Researcher: Our target is a nuclease from Rhodobacterales. The binder, an antibody Fv, covers a surface formed by two helices and the neighbouring strands.

Target: MGEIALAAIFCTLIAGGETERSHGYSVGYDLHRVRVDCETASHVIEVGLDRRSSLDSVQQALFAAHLTGKHPQVLLIDTDGRVGPYETRIRAAAEMAGVRYHSMSRDYLIRWQMTHWLRSYDPLDRPGS

Starting Fv: VH: QVQLQESGPGLVKPSETLSLTCTVSGFSDGPYDYHWVRQAPGKGLEWLGVIHVFGGRPYNTPFTSRLTISVDTSKNQFSLKLSSVTAADTAVYYCARAYEFDVEHWGQGTLVTVSS VL: EIVLTQSPDFQSVTPKEKVTITCRASQSVRSYLHWYQQKPDQSPKLLIKHATELMSGIPSRFSGSGSGTDFTLTINSLEAEDAATYYCQQNYLPPLTFGQGTKLEIK

In silico complex, binder last:
Amino acid sequence: MGEIALAAIFCTLIAGGETERSHGYSVGYDLHRVRVDCETASHVIEVGLDRRSSLDSVQQALFAAHLTGKHPQVLLIDTDGRVGPYETRIRAAAEMAGVRYHSMSRDYLIRWQMTHWLRSYDPLDRPGS
Amino acid sequence: QVQLQESGPGLVKPSETLSLTCTVSGFSDGPYDYHWVRQAPGKGLEWLGVIHVFGGRPYNTPFTSRLTISVDTSKNQFSLKLSSVTAADTAVYYCARAYEFDVEHWGQGTLVTVSS
Amino acid sequence: EIVLTQSPDFQSVTPKEKVTITCRASQSVRSYLHWYQQKPDQSPKLLIKHATELMSGIPSRFSGSGSGTDFTLTINSLEAEDAATYYCQQNYLPPLTFGQGTKLEIK
């Protein structure tokens, strides 16, 4: 399961937010957009794995917070049960910048997806429960 | 180490709403989730639901139509409301904290009796 | 819903003997199976998580084994304070479910 799918599980099933919400900003006469991985009523959340490409997460969360007036947050998805070098750097930067930082395991997110599938199950299709 | 304490009325009349609060010594910001579990006298354990402090929707199994779980982080509390109670809802009610669904820390439990 | 069935329901045991309690799941829970001890008028106490991981402060006479659908809690040399009701519990797939319990008494 890829990073985008895991972010969607977190966002919709745990945080109660909207995935991939887009916000515009101007540079001179040019219009640009950024896409926020997860946006709730109170927070803008960037989601990443423990890898180099996630090093930008804190800056991205801060800019999304600037555009929206919401609180910035980073969620790091732990896939191997270990604190890796990029997670260490991202956590330190988030703490220094006042960005909320959390990590969650991939298996935790998958079990929330399984929970959602069962809650969507129509009892008229099967007897019991 | 986290401590949890259930509080609320020990006696509730049939058809009314059972309302309990769990006071937590402090919410942790990690992947902690908070559970209600009950145990009827002489019976086994029955899971009622879970909530995450980020505001995720509670998962409530067959109690969905009657059950509300909520959280107030400013008071270090999460709560249970169970409407339209009957004698079958008489039980010891436990609140608990889990790390990624691994339930480890339990309150002492509080007995709620549903009787006229 | 995943049903957990424990065996036996009740066992009267002589101190220092080996006790084995089994838990069978209606479908695979992989290793997401946990064991609790509950003494009268107390809340449950987590003994073993993830089938085999003994919790801090729990005596080494307790051990767990199994995966998938068949799991075992073993008490290698029963002590008097081990008289209690034991529950298995799965958190692989909500709703979280418990076995019906196994009550151990001392002869």

Modeller: The structures and every effect on binding are computed, with nothing measured at the bench. Numbering is sequential along each chain. Binder residues carry VH or VL, and all others belong to the target. Each mutant is built on the best design so far, the incumbent, and compared with it.

Researcher: Take VH F54H with VH E100F. In CDR-H2, VH Phe54 rests against Phe10, Arg100, His102 and Met104. In CDR-H3, VH Glu100 hydrogen-bonds to the side chain and backbone of Ser105, touches Tyr108, and bonds to Arg111 through its own backbone. What happens?

Modeller: The mutant ranks far lower, with no reliable placement on the target. Phenylalanine cannot make the glutamate's side-chain hydrogen bonds, a plausible cost, but the effects of the two mutations cannot be separated.

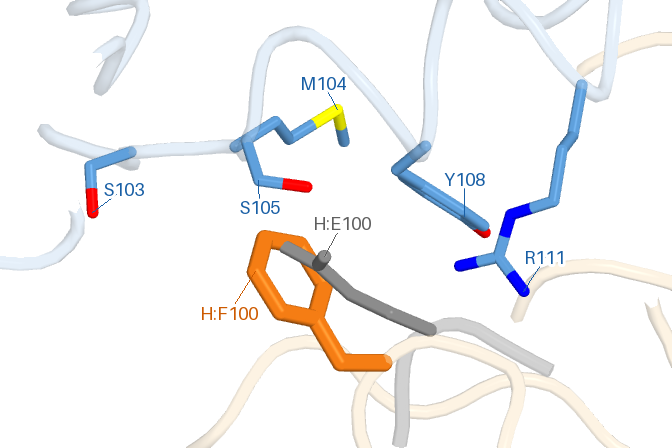
VH E100F near target Ser105, Tyr108 and Arg111, with the old side chain gray, the new one orange and target residues blue. Only one of the repeated predictions is pictured each time, with dashes for its possible hydrogen bonds; the text counts only contacts that most of the models share.

Researcher: What about VH D33G? This CDR-H1 aspartate hydrogen-bonds to Tyr108.

Modeller: It ranks about level, so the incumbent stays. Glycine makes no lasting contact, but the Fv shifts, bringing VL Tyr92 and VL Leu93 against Arg111. Those gains may offset the missing bond.

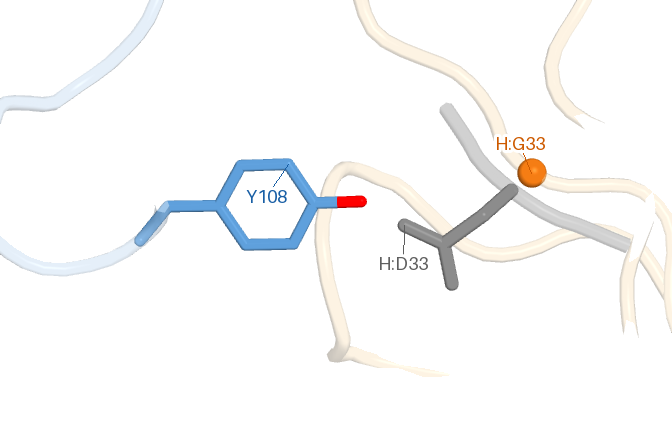
VH D33G beside target Tyr108.

Researcher: And VH E100H alone, replacing the glutamate that holds Ser105?

Modeller: That comes out behind in the prediction. Histidine lies against Met104 and Tyr108 and keeps the backbone bond to Arg111, but the Ser105 bonds disappear. VH Asp29 also leaves His102, and VH Pro31 leaves Met104 and Tyr108. A carboxylate can accept hydrogen bonds from a hydroxyl and a backbone amide at once, which probably suits this site better than a ring does.

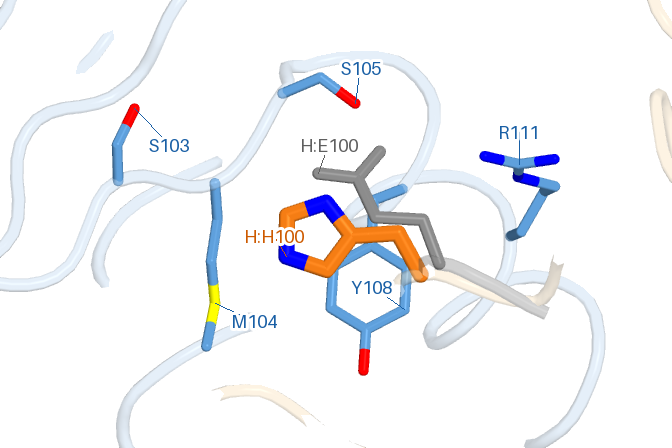
VH E100H among target Met104, Ser105, Tyr108 and Arg111.

Researcher: How does VH G55F fare with VH E100Y? The glycine only grazes Ile14, while the glutamate meets Ser105, Tyr108 and Arg111.

Modeller: The pair underperforms badly in silico, and its binding arrangement is uncertain. Losing the carboxylate may again matter, though a bulky residue in place of glycine could also distort CDR-H2.

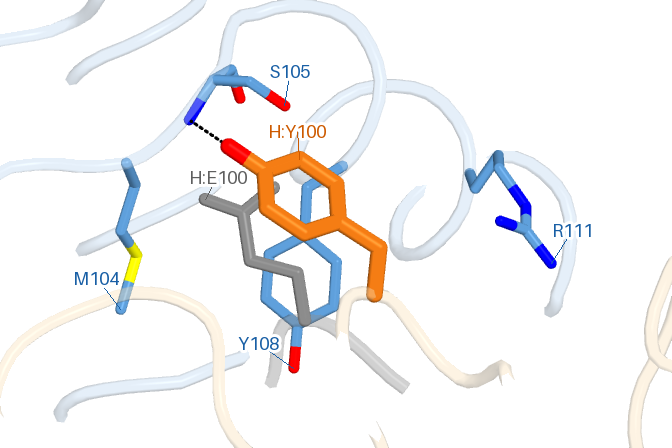
VH E100Y with target Met104, Ser105, Tyr108 and Arg111.

Researcher: Consider VH H52V with VL P94S. The histidine leans on Ile14, and the CDR-L3 proline on Thr115.

Modeller: Together they rank lower. In a shifted pose, valine reaches Ile14 and Trp112, and serine still touches Thr115. The contacts do not explain the drop or show which mutation causes it.

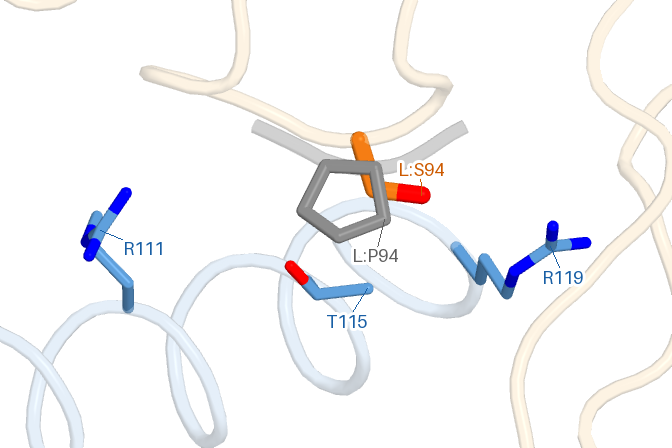
VL P94S near target Arg111, Thr115 and Arg119.

Researcher: VH F101E changes a CDR-H3 ring that sits against Tyr108, Arg111 and Trp112. How does it compare?

Modeller: It comes out behind the incumbent in the prediction. Glutamate keeps touching Tyr108 and forms a salt bridge with Arg111, but loses Trp112. The Fv moves, giving up CDR-H1 packing and bringing VL Arg30 near the likewise positive Arg111. The salt bridge apparently cannot repay those costs.

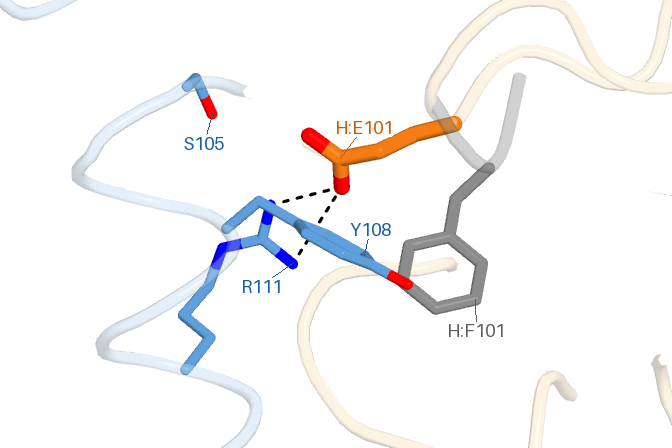
VH F101E alongside target Ser105, Tyr108 and Arg111.

Researcher: What of VH P31F, where proline contacts Met104 and Tyr108?

Modeller: The ranking hardly moves, and the mutation is not kept. The new ring meets His102, while VH Asp29 and VH Phe54 lose their contact with it. This looks like an exchange of partners without net gain.

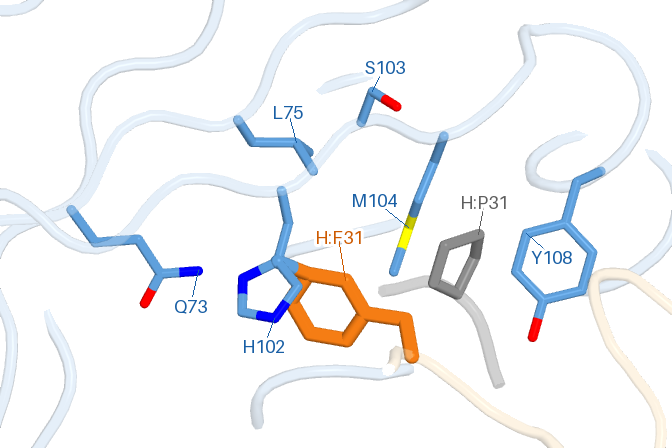
VH P31F near target His102, Met104 and Tyr108.

Researcher: VH F101Q puts a neutral amide in place of the ring on Tyr108, Arg111 and Trp112. Where does it rank?

Modeller: Far lower, with no dependable pose from which to read contacts. Glutamine offers neither an aromatic face nor a charge to pair with Arg111, which may explain why it fares worse than glutamate.

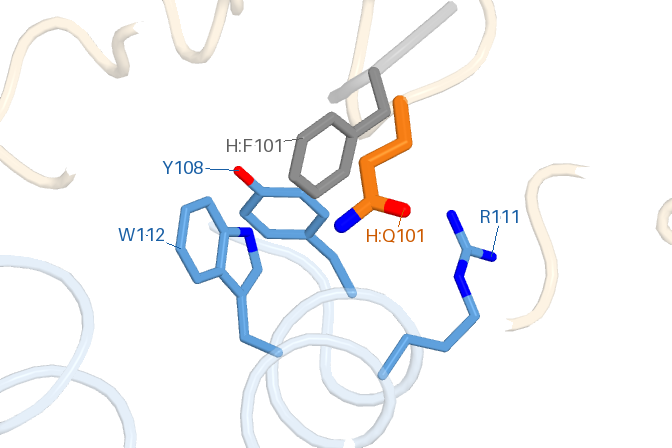
VH F101Q with target Tyr108, Arg111 and Trp112.

Researcher: And VL Y92H? That tyrosine just brushes Arg111 and Met114.

Modeller: It roughly ties with the incumbent, which stays. Histidine hardly reaches Arg111. Elsewhere, VH Asp29 gains a salt bridge to Arg100 and the VH Pro31 backbone bonds to Tyr108, while VH Phe54 leaves His102. The position seems peripheral enough to accept either ring.

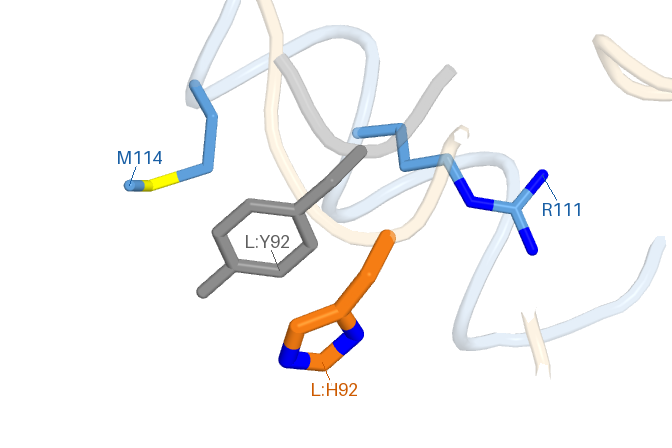
VL Y92H beside target Arg111 and Met114.

Researcher: VH F101I swaps the ring against Tyr108, Arg111 and Trp112 for a branched hydrocarbon. What is the result?

Modeller: This mutant comes out far behind in the prediction and cannot be placed with confidence. Hydrophobicity alone seems insufficient. Taken with the glutamate and glutamine mutants, it suggests that this patch favors a broad, flat ring.

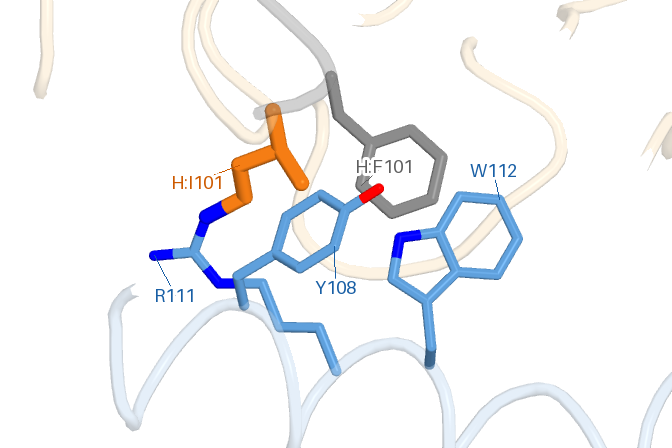
VH F101I near target Tyr108, Arg111 and Trp112.

Researcher: How about VH F54L, at the ring touching Phe10, Arg100, His102 and Met104?

Modeller: It ranks higher and becomes the incumbent. Leucine keeps Phe10 and His102, gives up Arg100 and Met104, and adds Ile14. As the Fv resettles, VH His52 reaches Met104 and VH Pro58 reaches Leu118. A smaller, still nonpolar side chain probably fits better between helix and strand.

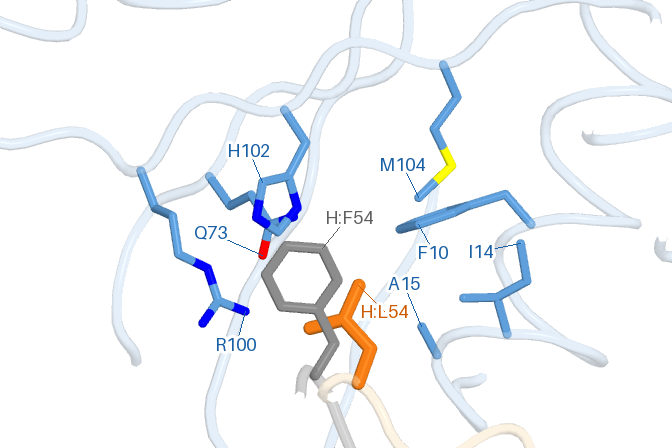
VH F54L among target Phe10, Ile14, Arg100, His102 and Met104.

Researcher: On that background, take VH Y59Q with VL Y32E. VH Tyr59 skims Leu118 and Ser120, while VL Tyr32 hydrogen-bonds to Asp107 and lies against Arg111.

Modeller: The combination underperforms in silico. Glutamine touches Leu13 and glutamate forms a salt bridge with Arg111, but the Asp107 bond goes, as does the backbone pairing of VH Gly56 with Ile14. These losses may outweigh the gains, although neither mutation can be blamed individually.

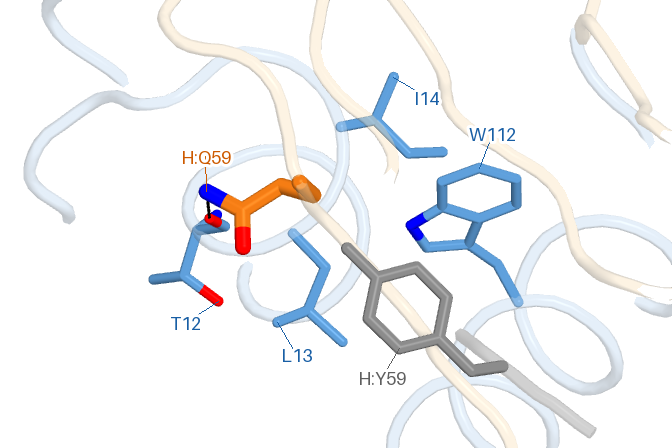
VH Y59Q near target Thr12, Leu13, Ile14 and Trp112.

Researcher: What happens with VH P31G plus VL P94Q? In the incumbent, these prolines touch Tyr108 and Thr115 respectively.

Modeller: The mutant outperforms the incumbent in silico, so both mutations join VH F54L. Glycine has only a glancing contact with His102. Glutamine rests on Thr115 and hydrogen-bonds to it through both side chain and backbone. The shifted pose also pairs the backbones of VH Arg57 and Leu13, while VH Pro58 leaves Trp112 and Leu118. The new bonds may help, as may freer loops, but the credit belongs to the pair.

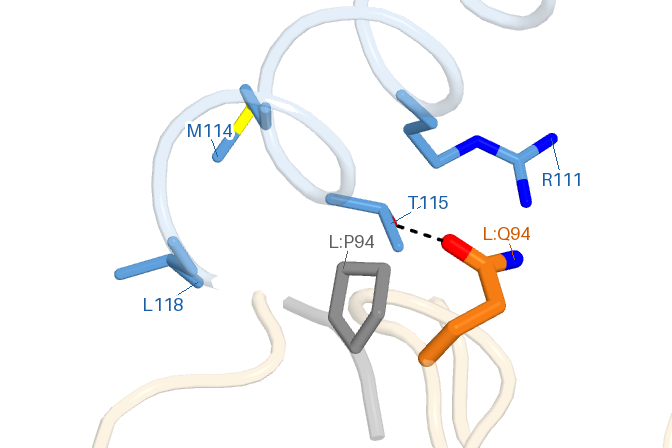
VL P94Q with target Arg111, Met114, Thr115 and Leu118.

Researcher: And VH P58L? That proline now makes only faint contact with Arg119.

Modeller: It comes out ahead in the prediction and is kept. Leucine settles against Trp112 and Thr115. Covering this part of the helix probably outweighs what is lost: the VH Arg57 bond to Leu13, and the contacts of VH Leu54 with Ala15 and VH Tyr59 with Thr115.

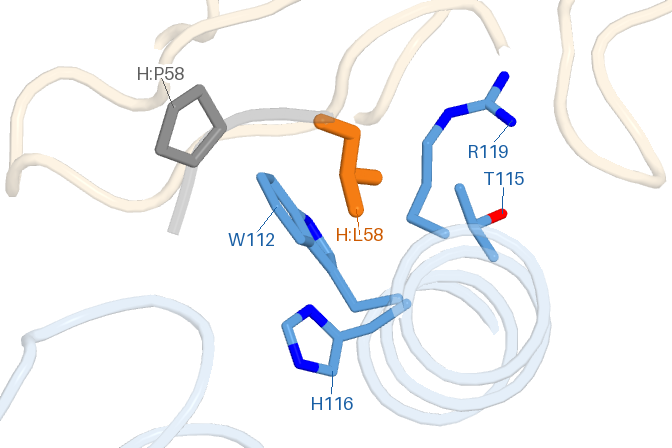
VH P58L beside target Trp112, Thr115, His116 and Arg119.

Researcher: Which design leads overall?

Modeller: The one carrying VH P31G, VH F54L, VH P58L and VL P94Q. It ranks far higher than the start, and its interface is predicted with confidence.

Its sequence: VH: QVQLQESGPGLVKPSETLSLTCTVSGFSDGGYDYHWVRQAPGKGLEWLGVIHVLGGRLYNTPFTSRLTISVDTSKNQFSLKLSSVTAADTAVYYCARAYEFDVEHWGQGTLVTVSS VL: EIVLTQSPDFQSVTPKEKVTITCRASQSVRSYLHWYQQKPDQSPKLLIKHATELMSGIPSRFSGSGSGTDFTLTINSLEAEDAATYYCQQNYLQPLTFGQGTKLEIK

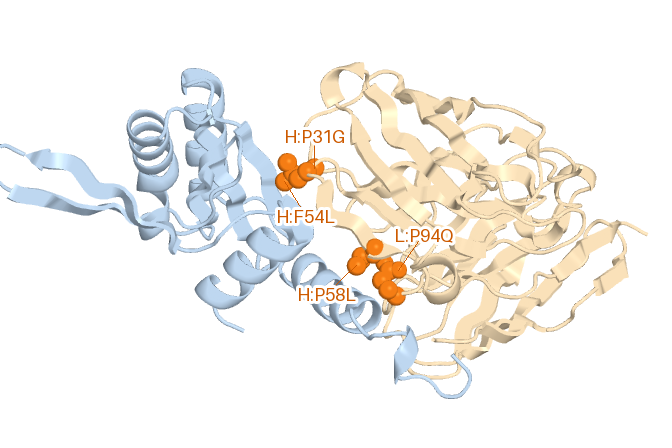
The whole final complex, with the target pale blue, the binder pale orange and side chains that differ from the start as orange spheres.

Researcher: What does this target want from a binder?

Modeller: The predictions favor a CDR-H3 with phenylalanine at VH 101, against Tyr108, Arg111 and Trp112, and glutamate at VH 100, bonded to Ser105. In CDR-H2 they favor leucine at VH 54 for Phe10, Ile14 and His102, and at VH 58 for Trp112 and Thr115. Glutamine at VL 94, whose backbone bond and packing with Thr115 persist in the leading design, is favored together with glycine at VH 31.

That design also retains the packing of VH His52, the backbone bond from VH Gly56 to Ile14, and VL Tyr32 on Asp107 and Arg111, though no mutant isolates their value. The predictions argue against rings at VH 100, against polar or aliphatic replacements at VH 101, and against trading an aromatic contact for a salt bridge to Arg111.